An exposed leucine, with a second leucine on one side and an aspartate on the other, marked the binding site on the target, an HPr domain-containing protein from Desulfosarcina.

Target sequence: MEIVQGEHHCPLPNPQPSGIKNDMKPAQTITLRIVNTLGLHARSAAQLAKVAGRAKGGVWIQKNGDRADATSLLDILTLACPQGTEITVSIDDEADLETLERMAELIRSGFGE

Starting minibinder, 75 residues: DLMKLALLFRQLLDIAKDGVSDKMIAKAFKKLMRLYRRVAAAQGESADMKALRRRMNNSPLMELVENNPADDADD

In silico complex, binder last:
């Protein structure tokens, strides 16, 4: 024994220590394909950065292993995502799920273009 | 790399015409100028790169940077 038990107690045990499982890390991701003719160009990149800038934690866009800060307009433009490009958007903090969904909606709608 | 810098510069000019936030554009242009300096340090400044630098320095984007210093001071 060992005392380590410390504080008490906690009525232990609950049923599932599933918190140990997989996916409890807070990252959420969505993979989408760019559908608008001009792709992530000047205006669409600015729309996406504006939405991402509302997030409390990090927001990322990834293309083929290159990763960009989605709150940075220049970083988005540097990824160079023409029509048809597959990108993955992710957030670091689950509190930003609404931001992730809004970004996904912008991308699925083709940025209103 | 010169082609990428020129394309990025052109895209920022286009966004400035579309009424996007001046602060967002100023921050992006500051970052573009830093990227330009890294490329110049790595491979030297060709005549075409000098021409691009002059366009950037004389562009309306420079005025946006000067008019939006607050959040970007020094960072």
């Amino acid at each position: 024994m060992e005392i380590v038990q410390g504080e008490h107690h906690c009525p232990l045990p609950n049923p599932q220590p599933s918190g140990i499982k997989n996916d409890m890390k807070p990252a959420q991701t969505i993979t989408l394909r760019i559908v608008n003719t001009l792709g992530l160009h000047a205006r669409s990149a600015a729309q996406l950065a504006k939405v991402a800038g509302r997030a409390k934690g990090g927001v990322w866009i990834q293309k083929n292993g290159d990763r960009a800060d989605a709150t940075s307009l220049l970083d988005i433009l540097t990824l160079a995502c023409p029509q048809g490009t597959e990108i993955t958007v992710s957030i670091d903090d689950e509190a930003d799920l609404e931001t992730l969904e809004r970004m996904a909606e912008l991308i699925r709608s083709g940025f209103g273009e | 790399d010169l082609m990428k810098l020129a394309l990025l510069f052109r895209q920022l000019l286009d966004i400035a015409k579309d009424g996007v936030s001046d602060k967002m554009i100023a921050k992006a242009f500051k970052k573009l100028m830093r990227l330009y300096r890294r490329v110049a340090a790595a491979q030297g400044e060709s005549a075409d790169m000098k021409a691009l630098r002059r366009r950037m320095n004389n562009s309306p984007l420079m005025e946006l940077v000067e008019n939006n210093p607050a959040d970007d001071a020094d960072d």

All structures and changes in binding described here were computed, not measured. Each round compared a variant with the parent, the best design up to that point.

At the start, binder helix 1 (L8, Q11, L12, I15), loop residue V20 and helix 2 (M24, A28, K31, L32) covered a mostly helical target surface. It comprised the leucines L73, L74 and L77, together with A42, A46, A49, K50 and D75. All mutations were in the binder.

## Round 1: L35→R

L35, in helix 2, had no stable contact with the target. Once L35→R was introduced, the design became a far tighter predicted binder and the new parent. The arginine lay against target L74, formed a salt bridge with D75 and hydrogen-bonded to T78. Its length and charged tip probably engaged polar groups that leucine could not.

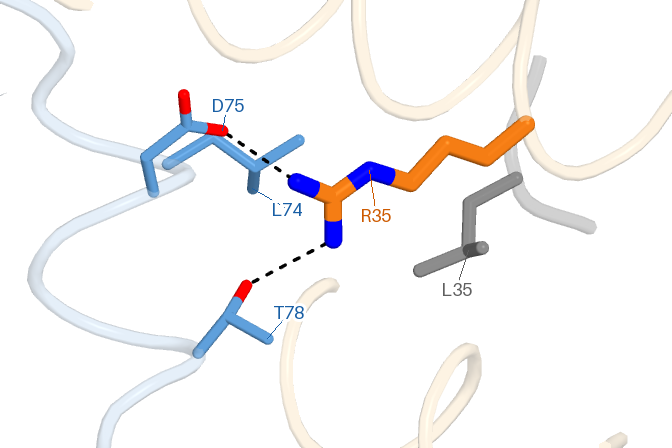
L35→R with target L74, D75 and T78, showing the old side chain in gray, the new one in orange and target residues in blue. These views use one predicted model apiece and draw its polar contacts as dashes; some don't hold up in repeat predictions, and the text doesn't count them.

## Round 2: L7→Y

L7, in helix 1, made no lasting target contact. The L7→Y complex was predicted to hold about as tightly as that of the parent, which was retained. The tyrosine only grazed target L77, apparently burying too little surface to matter.

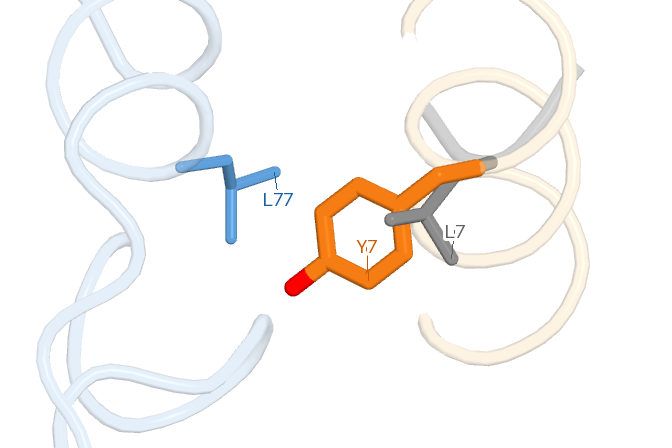
L7→Y with target L77.

## Round 3: K4→M

K4, earlier in helix 1, also lay outside the interface. In the K4→M variant, predicted recognition roughly equalled the parent's, and the mutation was not kept. Methionine brushed target T78, probably too lightly to contribute.

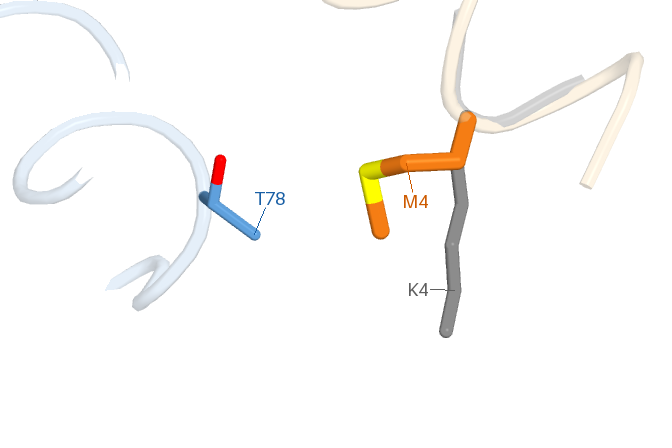
K4→M with target T78.

## Round 4: L12→F

L12, in helix 1, rested against target L73. The L12→F variant was predicted to associate far less readily than the parent. It could not be placed reliably on the target, so its contacts were unknown, but the ring may have been too bulky for this position.

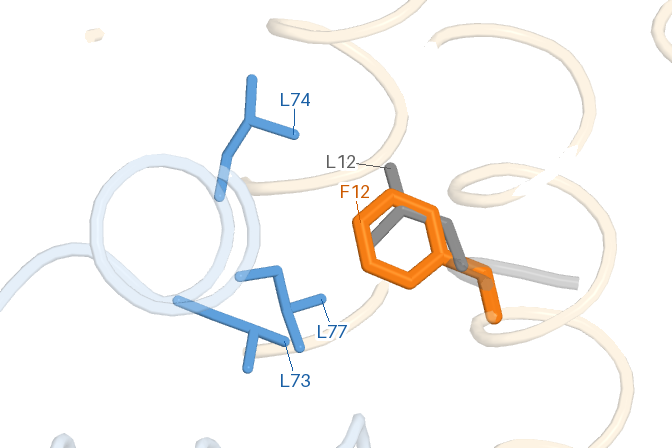
L12→F with target L73, L74 and L77.

## Round 5: K27→R + K30→R

Neither helix 2 lysine touched the target consistently. Predicted binding improved after K27→R + K30→R, and both were carried forward. R27 just reached target D69 and T71, while R30 made no stable contact. Attraction to D69 may have helped, but neither mutation was tested alone.

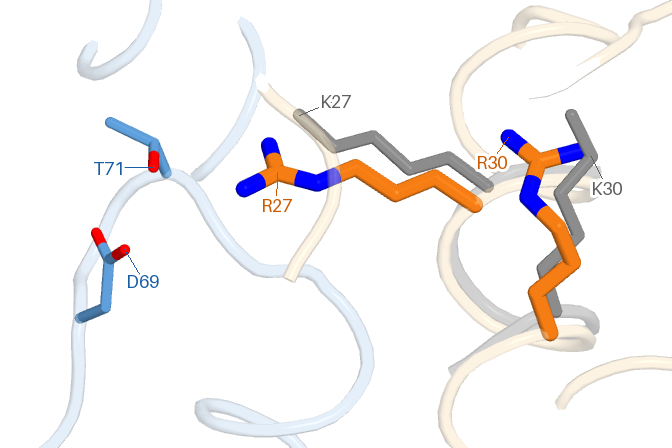
K27→R + K30→R with target D69 and T71.

## Round 6: L8→F + K31→N

Binder L8 sat against target L74 and L77, while binder K31 lay along L74 and formed a salt bridge with D75. With both mutations, the design became a weaker predicted binder. F8 kept the leucine contacts and added target T78, but N31 only skimmed S72 and L74, and binder L32 lost L74. The missing salt bridge was a plausible cause, although the ring could have contributed.

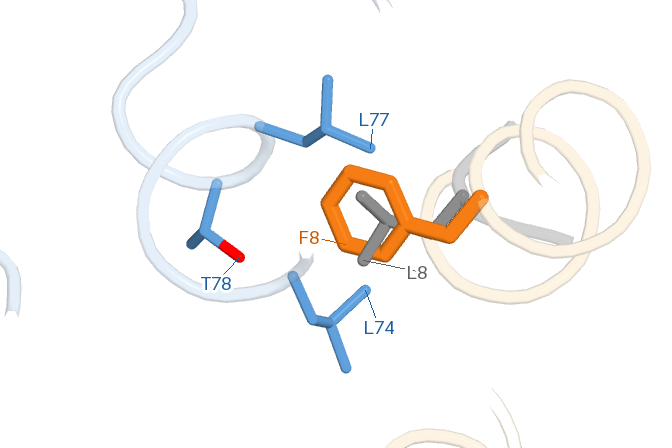
L8→F with target L74, L77 and T78.

## Round 7: I15→M + R35→K

I15, in helix 1, contacted target A42 and L73, and R35 engaged target L74, D75 and T78. The doubly mutated complex was predicted to hold less tightly than the parent's. M15 kept the same partners, whereas K35 merely grazed T78. Binder Q11 and V20 lost target L77 and A46, respectively, and a salt bridge from binder D18 to target R43 disappeared. Lysine's charge may not have replaced arginine's reach and hydrogen bonding, though the two mutations were not separated.

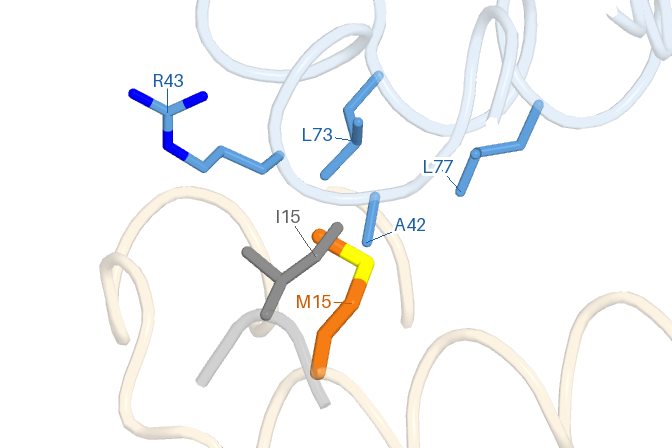
I15→M with target A42, R43, L73 and L77.

## Round 8: L8→V

L8 contacted target L74 and L77 from helix 1. In the L8→V variant, predicted recognition was far poorer than in the parent. Valine still touched both leucines, but binder V20 lost target A46 and binder R35 no longer lay against T78. The shorter, β-branched side chain may have altered how the binder sat.

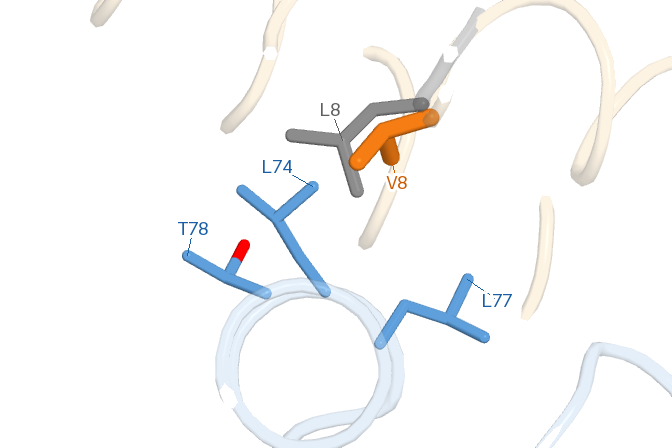
L8→V with target L74, L77 and T78.

## Round 9: M24→L + A28→W

In helix 2, M24 spanned target A46, A49, K50 and L73, and A28 abutted L73. The double variant was predicted to associate far less readily, and no dependable bound arrangement emerged. Tryptophan may have overfilled a space suited to alanine, but the loss of methionine could also have mattered.

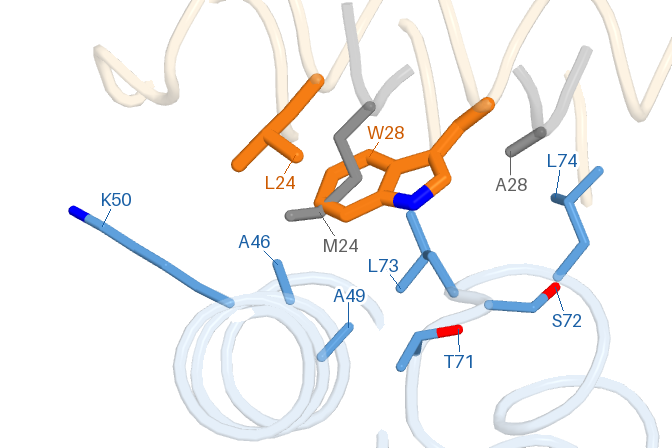
M24→L + A28→W with target residues including A46, A49, K50 and L73.

## Round 10: L8→F + R27→E

L8 lay against target L74 and L77, and R27 lightly touched target D69 and T71. Predicted binding deteriorated sharply after L8→F + R27→E. F8 retained both leucines, and E27 had no stable partner. Binder K31 gained a hydrogen bond to target S72, but binder Q11 and V20 lost their packing. Crowding by the ring, repulsion between E27 and target D69, or both could have been responsible.

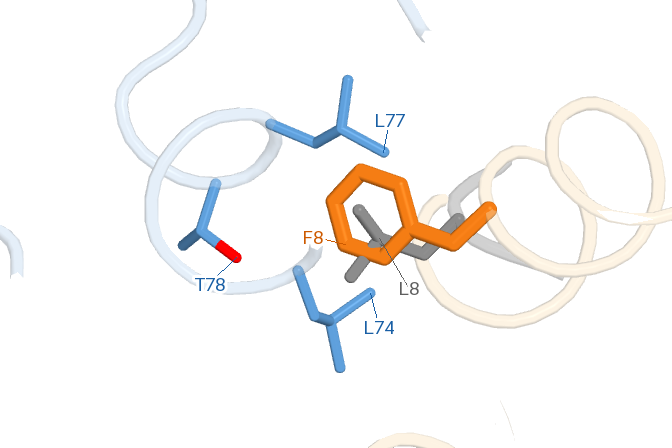
L8→F beside target L74, L77 and T78.

## Round 11: I15→M + R35→Q

I15 touched target A42 and L73, while R35 held target L74, D75 and T78. Once both were replaced, the design became a far weaker predicted binder. M15 added target L77, but Q35 barely reached L74, and binder D18 lost its bridge to R43. The setback exceeded that of round 7, which shared M15, suggesting that positive charge at position 35 helped.

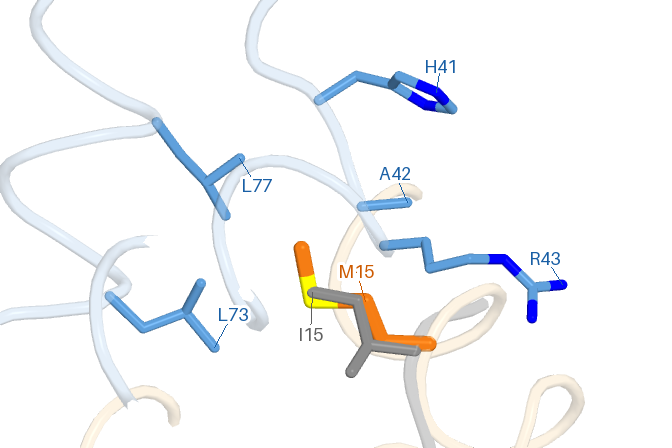
I15→M with target H41, A42, R43, L73 and L77.

## Round 12: L8→K + D18→Y

In helix 1, L8 contacted target L74 and L77, and D18 paired with target R43. The mutated complex was predicted to hold far less tightly than the parent's, and its geometry was uncertain. Burying a lysine among leucines was probably costly, although the tyrosine's share was unknown.

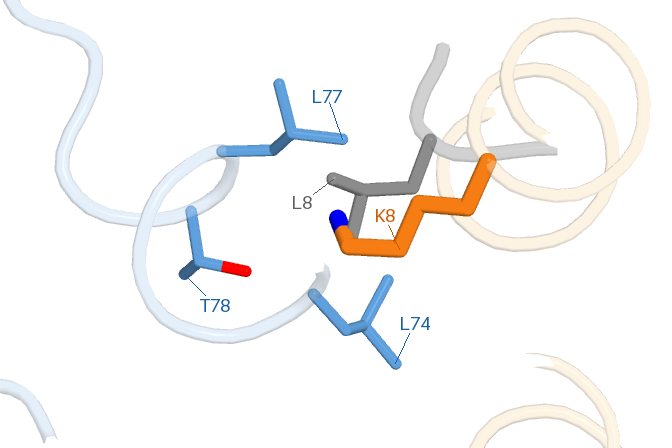
L8→K with target L74, L77 and T78.

## Round 13: K31→R

K31 lay along target L74 and bridged to D75. In the K31→R variant, predicted recognition was poorer than in the parent. Arginine exchanged those contacts for a hydrogen bond to target S72, suggesting that this position depended on lysine's shape as well as its charge.

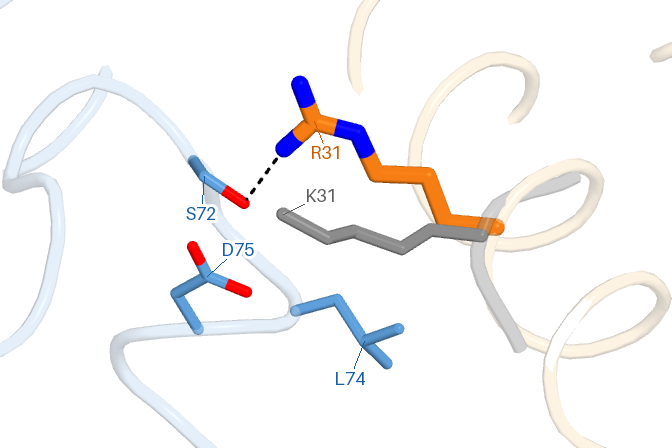
K31→R with target S72, L74 and D75.

## Round 14: K31→I

K31 offered both a nonpolar stem to target L74 and a charged tip to D75. The K31→I variant was predicted to associate far less readily. Isoleucine kept the L74 contact, which pointed to the salt bridge, absent with asparagine and arginine too, as the important loss.

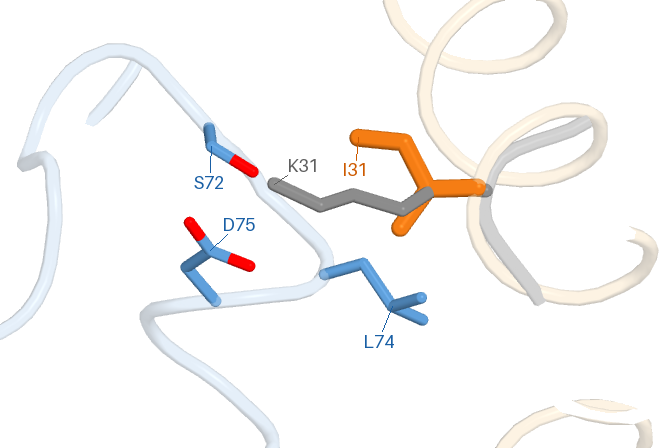
K31→I with target S72, L74 and D75.

## Round 15: R35→G

R35 linked helix 2 to target L74, D75 and T78. Predicted binding deteriorated greatly after R35→G. Glycine preserved none of these contacts, and its flexibility may also have destabilized the helix.

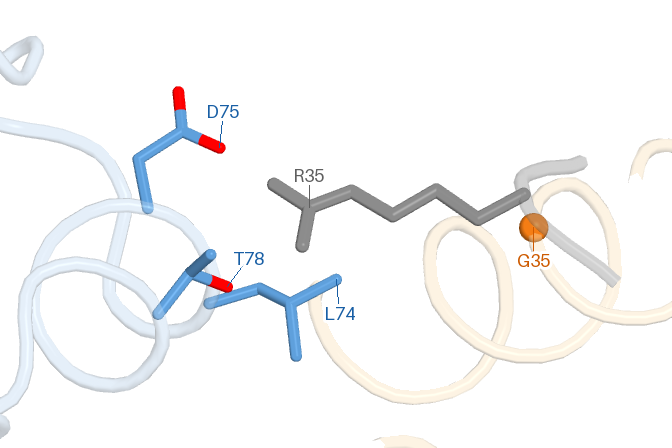
R35→G with target L74, D75 and T78.

## Round 16: I15→A

I15 rested on target A42 and L73. Once I15→A was introduced, the design became a tighter predicted binder and the new parent. Alanine scarcely touched A42 and binder D18 lost its bridge to R43, but binder A28 gained contact with target L74. A smaller, helix-favoring residue may have let the binder settle closer, though the contacts alone did not explain the gain.

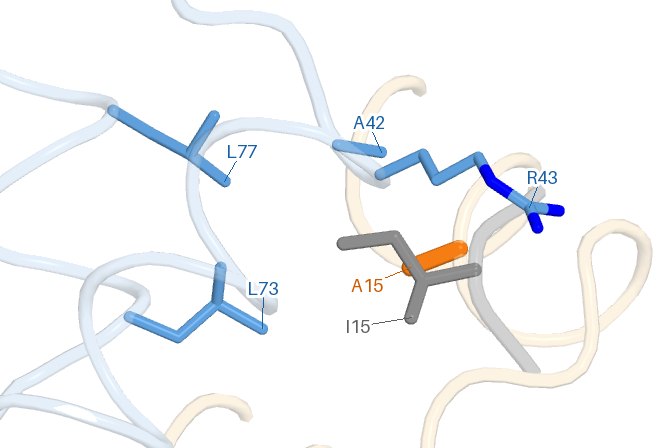
I15→A with target A42, R43, L73 and L77.

## Round 17: L7→Y

L7 still lacked a stable target contact in the new parent. The L7→Y complex was predicted to hold about as tightly, and the parent was retained. Tyrosine brushed target L77 and A80. Binder Q11 hydrogen-bonded to the backbone of target A42, and binder A15 and D18 settled against A42 and R43, respectively. Why these additions brought no clear gain was not evident.

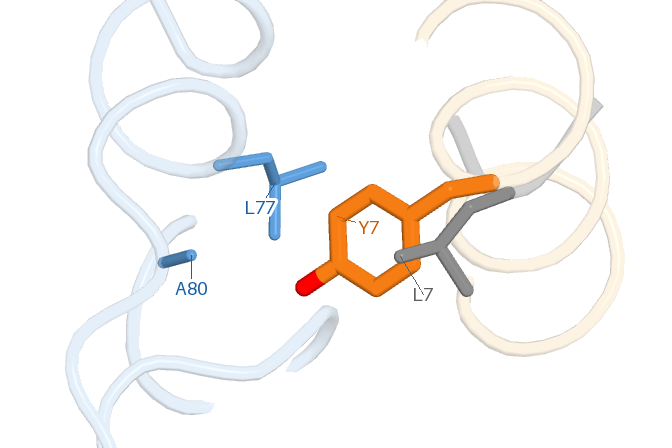
L7→Y with target L77 and A80.

## Round 18: M24→I

M24 stretched across target A46, A49, K50 and L73. In the M24→I variant, predicted recognition was poorer than in the parent. Isoleucine kept only L73, and binder A28 lost target L74. The branched side chain probably lacked methionine's reach.

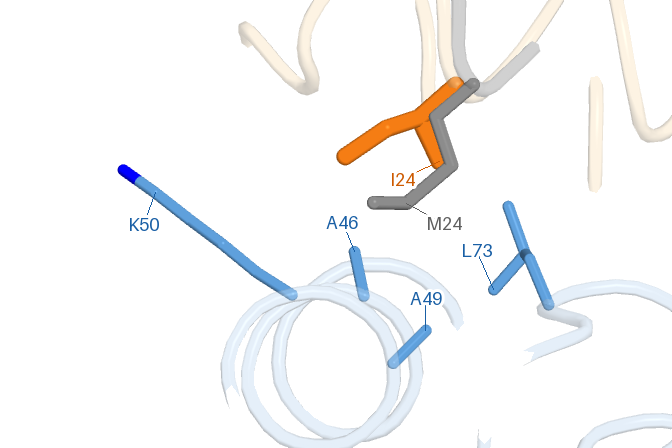
M24→I with target A46, A49, K50 and L73.

## The best design and the target's preferences

The best design came from round 16 and carried I15→A + K27→R + K30→R + L35→R. It was predicted to bind far better than the start, and its interface was modelled with confidence.

Final sequence: DLMKLALLFRQLLDAAKDGVSDKMIARAFRKLMRRYRRVAAAQGESADMKALRRRMNNSPLMELVENNPADDADD

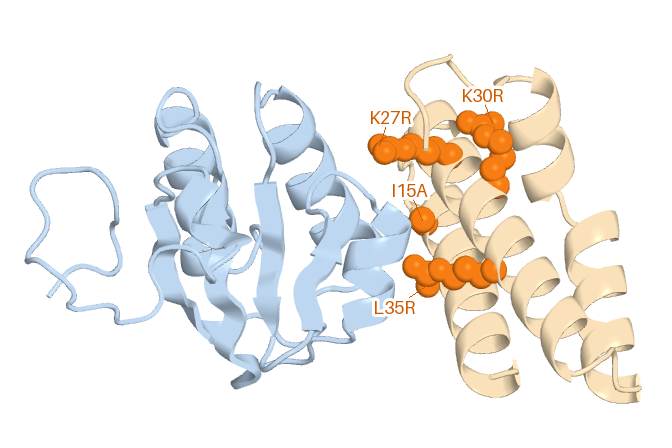
The final complex, with the target in pale blue, the binder in pale orange and side chains that differ from the start as orange spheres.

The predictions favored a closely fitted nonpolar cover over target L73, L74 and L77, supplied by binder L8, L12, A28, L32 and the stem of Q11. Binder V20 and a long, flexible M24 extended it to target A46. Beside this patch, they favored lysine at binder position 31 and arginine at 35, both paired with target D75, with the arginine also bonded to T78. Small alanine was preferred at 15, and arginines at 27 and 30 were favored as a pair.

The predictions argued against replacing either partner of D75, even with the same charge, and against β-branched residues at 8 or 24 and an aromatic ring at 12. Phenylalanine or lysine at 8, glutamate at 27 and tryptophan at 28 also fared poorly, although each was seen only alongside another mutation. Marginal contacts from positions 4 and 7 brought no predicted benefit.